Replacements in a minibinder against an archaeal phosphoglycolate phosphatase

Target, phosphoglycolate phosphatase: MDVGKMRKTIISPSIEVVAFDVYGVILATTDEKAPRKGIIRLLDEGTWEGLTFCTCSDALTEDVLSGLNKADINPRYFDNFFKMPRKGANFNKQPKDFLPILKYYNLLKEPNKLLVIGDRKERDINPALKLGCQAIHVPMYYKRSSNIDINNYVKFLQK

Starting binder: MSLELAKLFEKLAKQDIKDQKKLFRKQLKKIRKRKKGGEDRKEAIARLRKRFKIQMKRLKAQLKRLRARIKELEAQ

Structure prediction before any mutation:
């Protein structure tokens, strides 16, 4: 962990479900929709540990699936694809609603078992923390020059 | 998620379970064919069984959630 030694290591034996934002986290935000460095390794390691993954995107589910296919990311890594409504011109600054995800996985009384990984503090991180979820803020993957390995910010511990 | 997509994912989830069972049996046969028995082989089998249980639990829960979702969508 040469680059990430001074970064927070997420230690989370309680996590059961991980919700990923897609664009800016898994895929670049540009039209290329290129995969983020390290994402396959992270998904493989979490699957090995028995974690359940889902996506939590502003984009339509078919757009997310198309982007994953173009990036050679198997959509079967993910249990479900949640769409967040776009309300108003500033929806990117509006908090995401993670209650449907907690309800779907029967975690309303144990929200700390949900980890949210996002690139926007106000839309992803703060609302997750407010509900008692765990959250990791990763730098936005905008284009290939900003492609920072996600494993520098997110590490799953052994169960 | 549309009903058609959910049904496709259900088919794929069932296949994933079948594939995981096949992988487990192949890996188990490979370990049992090792001429060096004893603790190394026993420990390898125990690790393989633990991994198999973890993956089967995840995959079966995924299939159960898909089937529940399909029932909801069909009731609309």
């Amino acid at each position: 962990m040469d680059v990430g030694k001074m970064r927070k290591t997420i230690i989370s034996p309680s996590i059961e479900v991980v919700a990923f934002d897609v664009y800016g986290v898994i895929l670049a935000t540009t039209d290329e929709k290129a995969p983020r460095k390290g994402i396959i390794r992270l998904l493989d390691e979490g699957t090995w540990e028995g974690l359940t993954f889902c996506t939590c995107s502003d984009a339509l589910t078919e757009d997310v699936l198309s982007g994953l296919n173009k990036a050679d990311i198997n959509p079967r890594y993910f249990d479900n694809f949640f769409k967040m409504p776009r309300k108003g011109a500033n929806f990117n600054k509006q908090p995401k609603d993670f209650l449907p995800i907690l309800k779907y996985y029967n975690l309303l009384k144990e929200p700390n078992k949900l980890l949210v990984i996002g690139d926007r503090k106000e839309r992803d991180i703060n609302p997750a923390l407010k509900l008692g979820c765990q959250a990791i803020h990763v730098p936005m993957y905008y284009k290939r020059s900003s492609n920072i390995d996600i494993n520098n910010y997110v590490k799953f511990l052994q169960k | 998620m549309s009903l058609e997509l959910a049904k496709l994912f259900e088919k794929l989830a069932k296949q994933d379970i079948k594939d995981q069972k096949k992988l487990f049996r192949k890996q188990l046969k490979k370990i049992r064919k090792r001429k060096k028995g004893g603790e190394d082989r026993k420990e390898a089998i125990a690790r393989l069984r633990k991994r198999f249980k973890i993956q089967m639990k995840r995959l079966k829960a995924q299939l159960k959630r898909l089937r529940a979702r399909i029932k909801e969508l069909e009731a609309q």

All structures and outcomes here are computed predictions, not experimental measurements.

Variant 1. The starting binder, the first baseline, receives Q55→R and Q62→E in helix 2. Q55 hydrogen-bonds to the backbone of target T47 and W48, and Q62 rests against target D79. Assuming the binder acquires both, the complex is predicted to be much less stable. No reliable binding arrangement emerges. Glutamate may be repelled by D79 and arginine may be too long for the backbone site, but their effects cannot be separated.

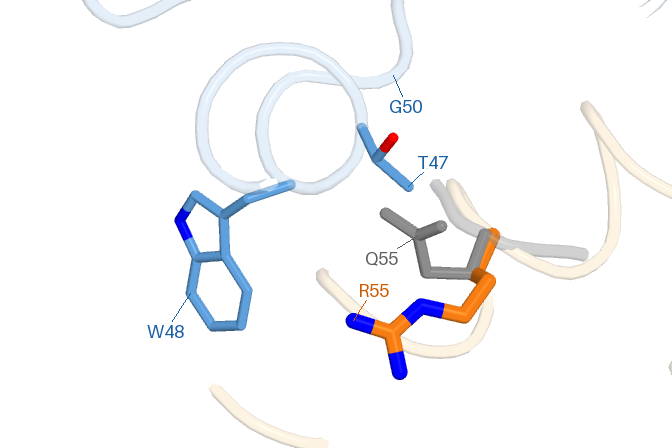
Q55→R overlaid on the baseline pose near target T47, W48 and G50, with the old side chain gray, the new one orange and target residues blue. Each close-up shows one of several predicted models, with close polar atoms joined by dashes; some don't hold up in repeat predictions, and the text doesn't count them.

Variant 2. The replacements are L12→H, D16→P and L66→I. In helix 1, L12 lies against target R76 and D16 forms a salt bridge with it; L66 has no lasting target contact. Carrying these, the binder is probably far weaker than the baseline. Its position on the target becomes uncertain. Proline removes the charge that pairs with R76 and tends to break helices, making it a plausible culprit.

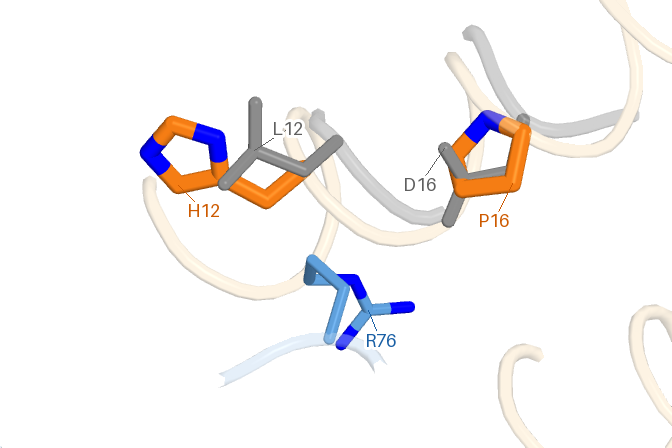
L12→H and D16→P overlaid on the baseline pose beside target R76.

Variant 3. L5→R, L12→I and Q62→M alter residues that touch target L65, R76 and D79, respectively. The likely effect is that binding gets much weaker. The prediction settles on no clear placement. Arginine brings charge to a leucine-to-leucine contact, and isoleucine branches closer to the backbone than leucine does; either could disturb the fit of helix 1.

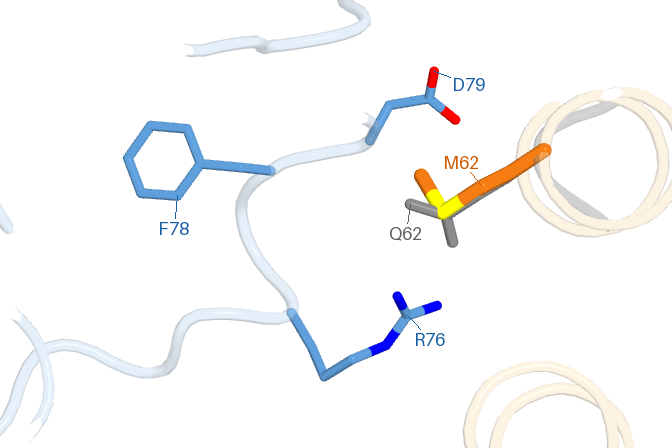
Q62→M overlaid on the baseline pose near target R76, F78 and D79.

Variant 4. Helix 2 takes I54→H, Q62→Y and R65→F. I54 grazes target W48, E49 and G50, while Q62 meets target D79. R65 forms a salt bridge with D79 and leans on target Y104 and Y105. What these replacements do, in the model, is reduce binding sharply. No dependable pose remains. Phenylalanine cannot supply the salt bridge, and the new rings may crowd the area around D79.

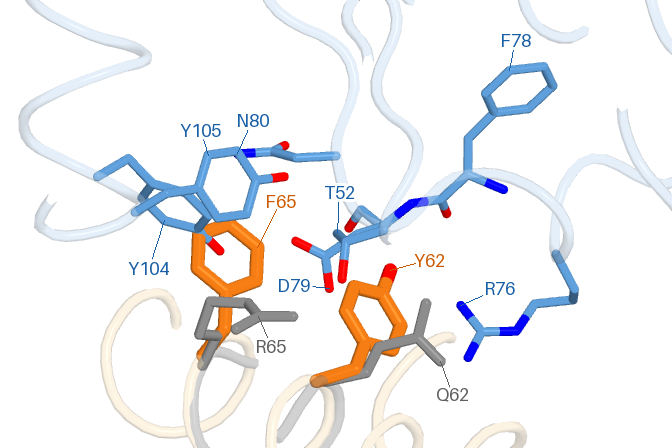
Q62→Y and R65→F overlaid on the baseline pose near target D79, Y104 and Y105.

Variant 5. A change is made to helix 1: L5→V and F9→Y, where L5 contacts target L65 and F9 contacts target F81. The predicted outcome for binding is a decline. V5 loses steady contact, and Y9 lies against target R76 instead of F81. Binder R51 gains a hydrogen bond to the backbone of target K159. Valine is probably too short to reach L65, and the tyrosine hydroxyl may suit the nonpolar patch poorly.

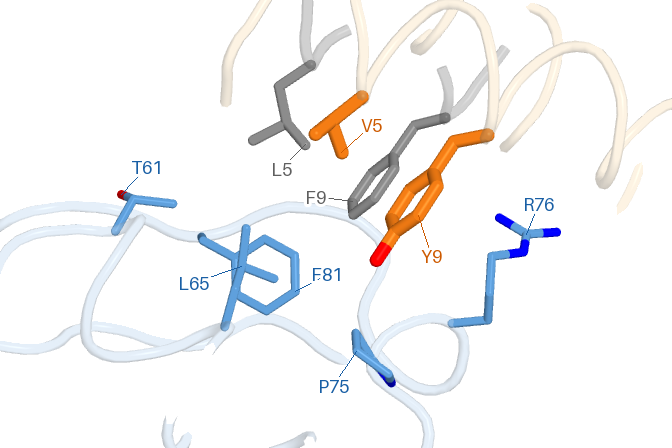
F9→Y and L5→V with target L65, P75, R76 and F81.

Variant 6. Q62→R and R65→N change the residues facing target D79, including the arginine that also touches target Y104 and Y105. For this binder, the predicted association is strongly disfavored relative to the baseline. The binder finds no convincing position. Asparagine is short and neutral, and an arginine one turn away apparently cannot stand in for R65.

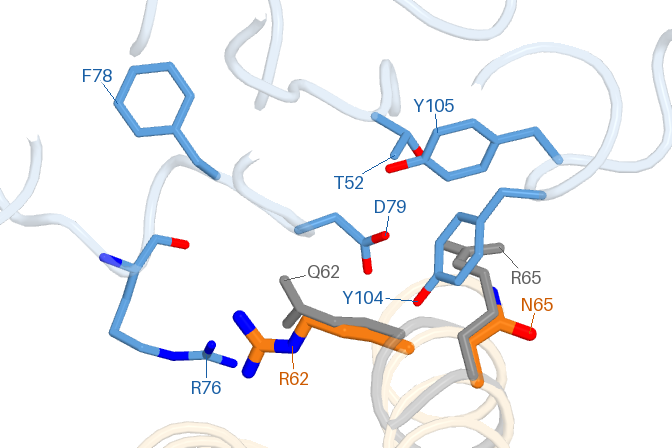
Q62→R and R65→N overlaid on the baseline pose near target D79, Y104 and Y105.

Variant 7. The replacements are M1→Y and I54→Y. M1, ahead of helix 1, brushes target N80 and F81, and I54 brushes target W48, E49 and G50. With both, the complex is expected to be less stable. Y1 settles against target T61 and N80 and hydrogen-bonds to N80, while binder Q62 gains a hydrogen bond to the D79 backbone. However, Y54 has no steady contact, binder Q55 loses its bond to W48, and binder R58 leaves G50. The losses along helix 2 seem to outweigh the gains.

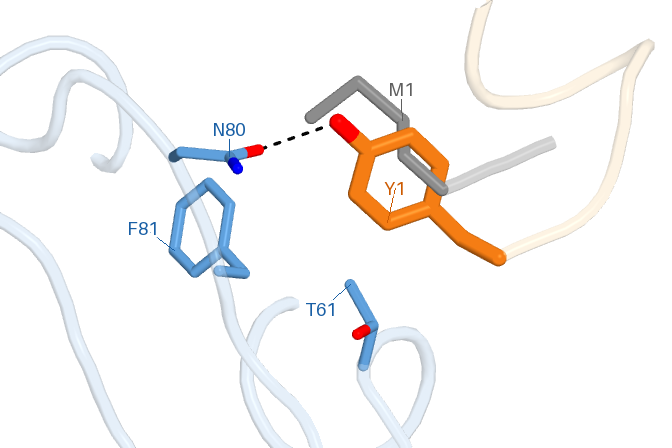
M1→Y with target T61, N80 and F81.

Variant 8. L12→W, R51→Y and R65→Y introduce aromatic rings. L12 touches target R76, R51 touches target W48, and R65 pairs with target D79 beside Y104 and Y105. Carrying these, the binder is probably much weaker than the baseline. Its placement is unresolved. Losing the D79 salt bridge is a possible cause, as in variants 4 and 6, though the added bulk may also matter.

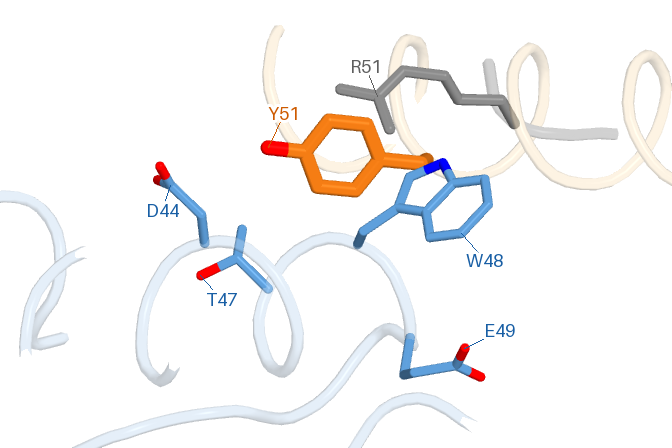
R51→Y with target D44, T47, W48 and E49.

Variant 9. L5→E and Q62→R replace the residues resting on target L65 and D79. The likely effect is that binding gets far weaker. E5 only skims L65, and R62 hydrogen-bonds to the backbone of target R76 and Y77 instead of pairing with D79. A carboxylate is a poor partner for leucine, and arginine may overshoot the space that glutamine fills.

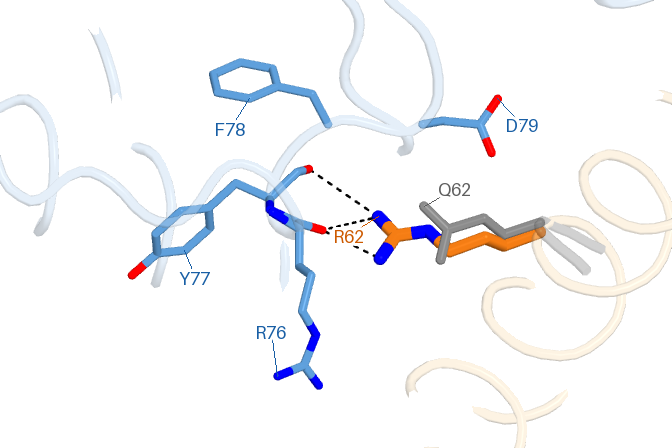
Q62→R with target R76, Y77, F78 and D79.

Variant 10. The binder receives L12→W, A13→W and Q55→I. L12 sits against target R76, A13 lightly touches it, and Q55 bonds to the backbone of target T47 and W48. What this does to predicted binding is reduce it greatly. No trustworthy arrangement is found. Adjacent tryptophans could overfill the space by R76, and an isoleucine side chain cannot form hydrogen bonds.

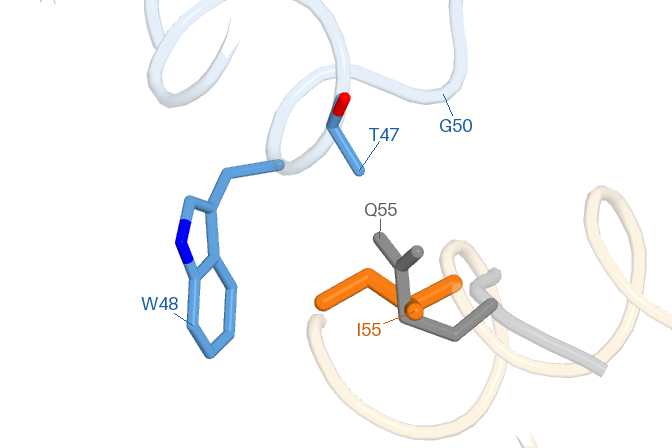
Q55→I with target T47, W48 and G50.

Variant 11. Helix 2 is changed by R58→T and Q62→A, shortening the side chains that lie on target G50 and D79. The computed outcome for binding is a large decline. T58 hydrogen-bonds to the G50 backbone, but A62 hardly reaches D79. Binder Q55 now leans on target W48 and loses its bond to T47. The smaller residues probably leave this face underfilled, and both are new to a stretch that previously had long, flexible polar side chains.

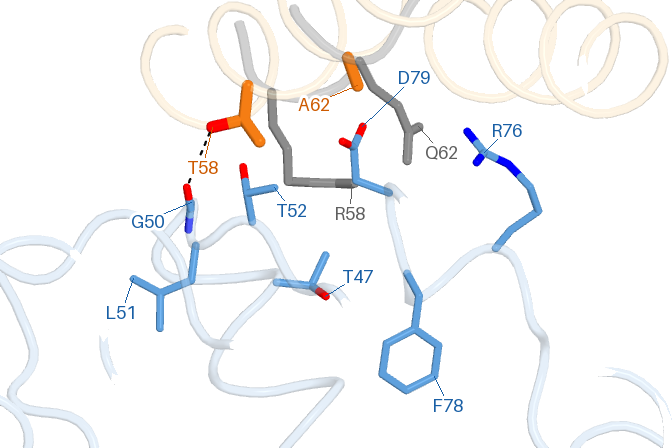
R58→T and Q62→A with target G50, T52 and D79.

Variant 12. The replacements are M1→G, D16→E and Q62→V. M1 grazes target N80 and F81, D16 pairs with target R76, and Q62 contacts target D79. The modelled association is heavily disfavored relative to the baseline. The binding geometry is left undefined. Glutamate preserves the charge at 16, so suspicion falls somewhat more on the short, nonpolar valine facing D79, although nothing isolates it.

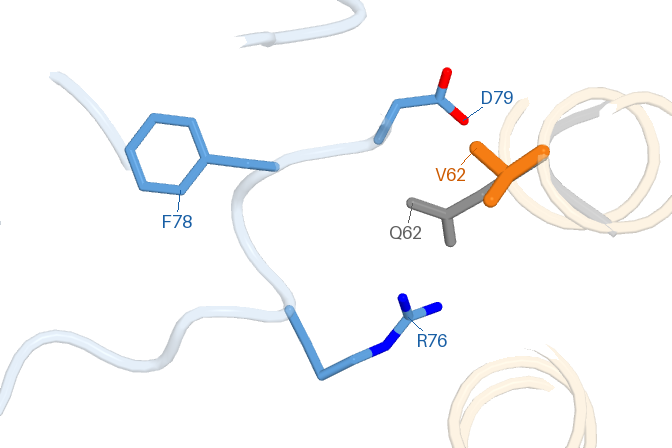
Q62→V overlaid on the baseline pose near target R76, F78 and D79.

Variant 13. R51→M and Q62→M replace polar residues that lie against target W48 and D79. Assuming the binder acquires both, the predicted complex is less stable. Each methionine keeps its predecessor's partner, so the contacts alone do not explain the decline. These sites may prefer polar tips as well as length. Since M62 allows a defined pose here, the helix 1 replacements probably contribute to its loss in variant 3.

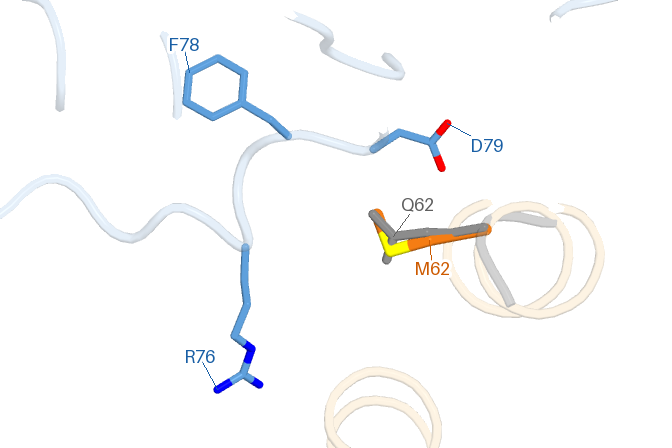
Q62→M with target R76, F78 and D79.

Variant 14. The binder takes F9→W, R58→Q and R69→Q. F9 rests on target F81 and R58 on target G50, while R69 in helix 2 has no persistent contact. Carrying these, the binder is probably stronger than the baseline. W9 spreads across target P75, R76 and F81 and hydrogen-bonds to the F78 backbone. Q58 stays against G50 and bonds to its backbone and to target T52. Q69 touches and hydrogen-bonds to target Y104. Binder M1 now sits against target N80 and binder Q62 bonds to D79, though binder Q55 loses its backbone bonds. Tryptophan's broad ring and NH donor plausibly suit this patch, but the credit belongs to the set. All three replacements enter the new baseline.

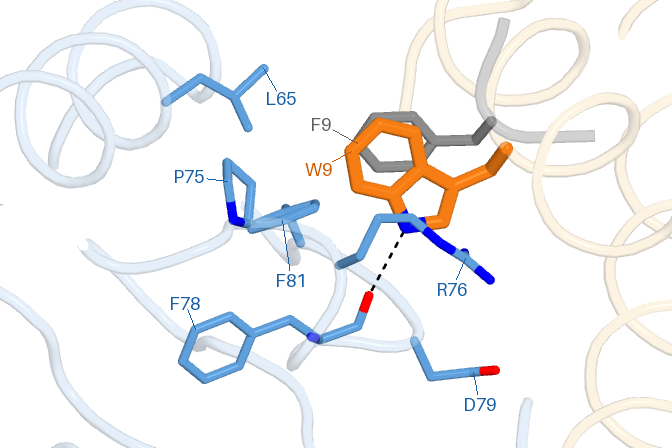
F9→W with target P75, R76, F78 and F81.

Variant 15. The replacements are L12→F, K50→R and L59→I. L12 contacts target R76, L59 just reaches it, and K50 has no steady partner. The likely effect is that binding gets weaker. F12 still lies on R76, R50 finds no partner, and I59 loses contact. Binder Q58 also loses its bond to the target G50 backbone. Altered shapes around R76 may shift helix 2 a little. The baseline remains variant 14.

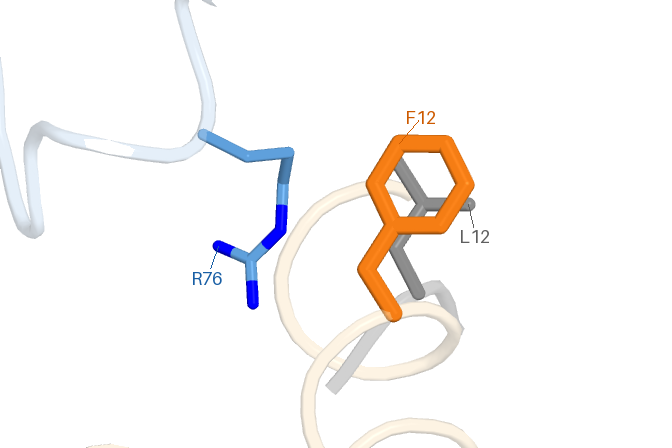
L12→F beside target R76.

Variant 16. Q27→T changes a helix 1 residue with no stable target contact. Q58→R restores the original arginine where glutamine bonds to target G50 and T52. What the pair does, by prediction, is boost binding. T27 makes no steady contact either, and R58 rests on G50 without those hydrogen bonds. Binder R51 gains a salt bridge with target E49 and a bond to the target K159 backbone, and binder Q55 regains its bond to T47. Arginine may seat helix 2 better, suggesting that Q58 is not the source of the gain in variant 14, although an indirect effect of T27 is possible. Both replacements are carried forward.

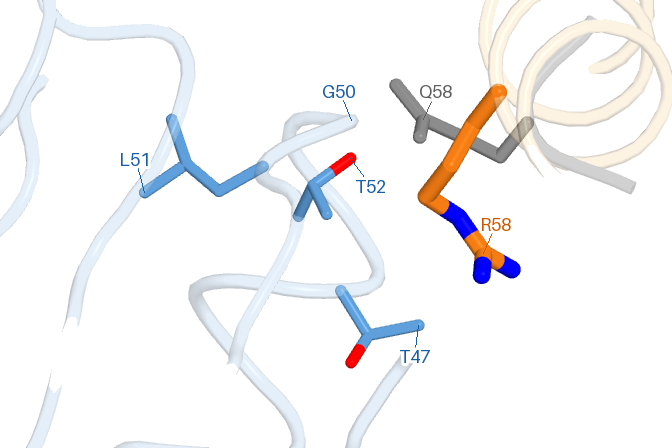
Q58→R with target T47, G50, L51 and T52.

Variant 17. The baseline is changed by G37→D, Q62→E and Q69→N. G37 is a loop residue with no steady target contact, Q62 now hydrogen-bonds to target R76 and D79, and Q69 bonds to target Y104. The predicted outcome for binding is a steep decline. No credible pose is obtained. As in variant 1, glutamate puts negative charge beside D79. Asparagine may also fall short of Y104, and losing glycine may strain the loop.

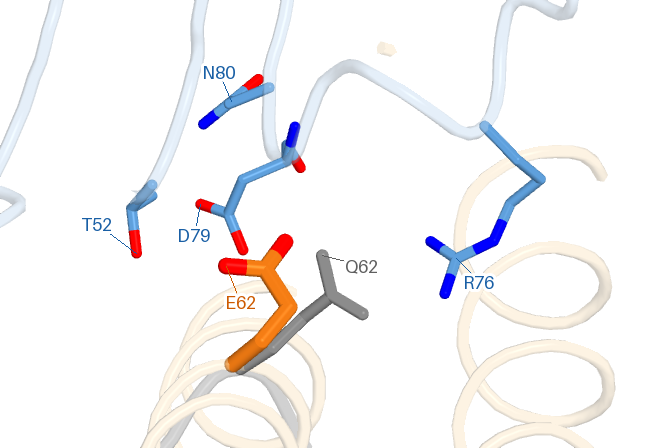
Q62→E overlaid on the baseline pose near target R76, D79 and N80.

The best design overall is variant 16, which differs from the start by F9→W, Q27→T and R69→Q. It is predicted to bind better than the start, with a confidently modelled interface.

Final binder: MSLELAKLWEKLAKQDIKDQKKLFRKTLKKIRKRKKGGEDRKEAIARLRKRFKIQMKRLKAQLKRLRAQIKELEAQ

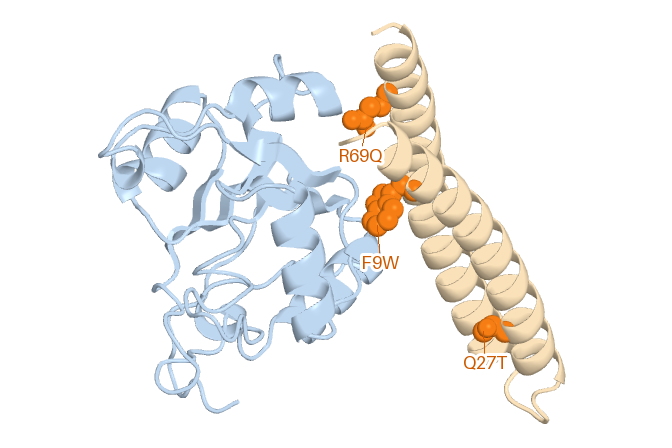
The whole final complex, with the target pale blue, the binder pale orange and side chains that differ from the start as orange spheres.

Every variant combines replacements, so preferences at individual positions are inferences. On the helix 1 side, the predictions favor nonpolar cover for the target's L65, P75 and F81. Binder L5 reaches L65 and F81, M1 lies on N80 and F81, and W9 provides a wide aromatic surface plus a hydrogen bond to the F78 backbone. Target R76 is best served by leucine at binder position 12 and aspartate at 16.

On helix 2, the predictions favor long polar side chains. Binder R51 engages target W48, E49 and the K159 backbone, which binder K50 also reaches in the final model. Binder Q55 bonds to the backbone of target T47 and W48, and R58 covers target G50. Binder Q62 links target R76 and D79, R65 pairs with D79 while resting on Y104 and Y105, and Q69 bonds to Y104.

The predictions disfavor charged or shorter residues at binder position 5, proline in helix 1, extra bulk near target R76 at positions 12 and 13, and an acid facing target D79. They most consistently favor keeping binder L12, Q62 and R65: every variant replacing one of them is predicted to bind more weakly.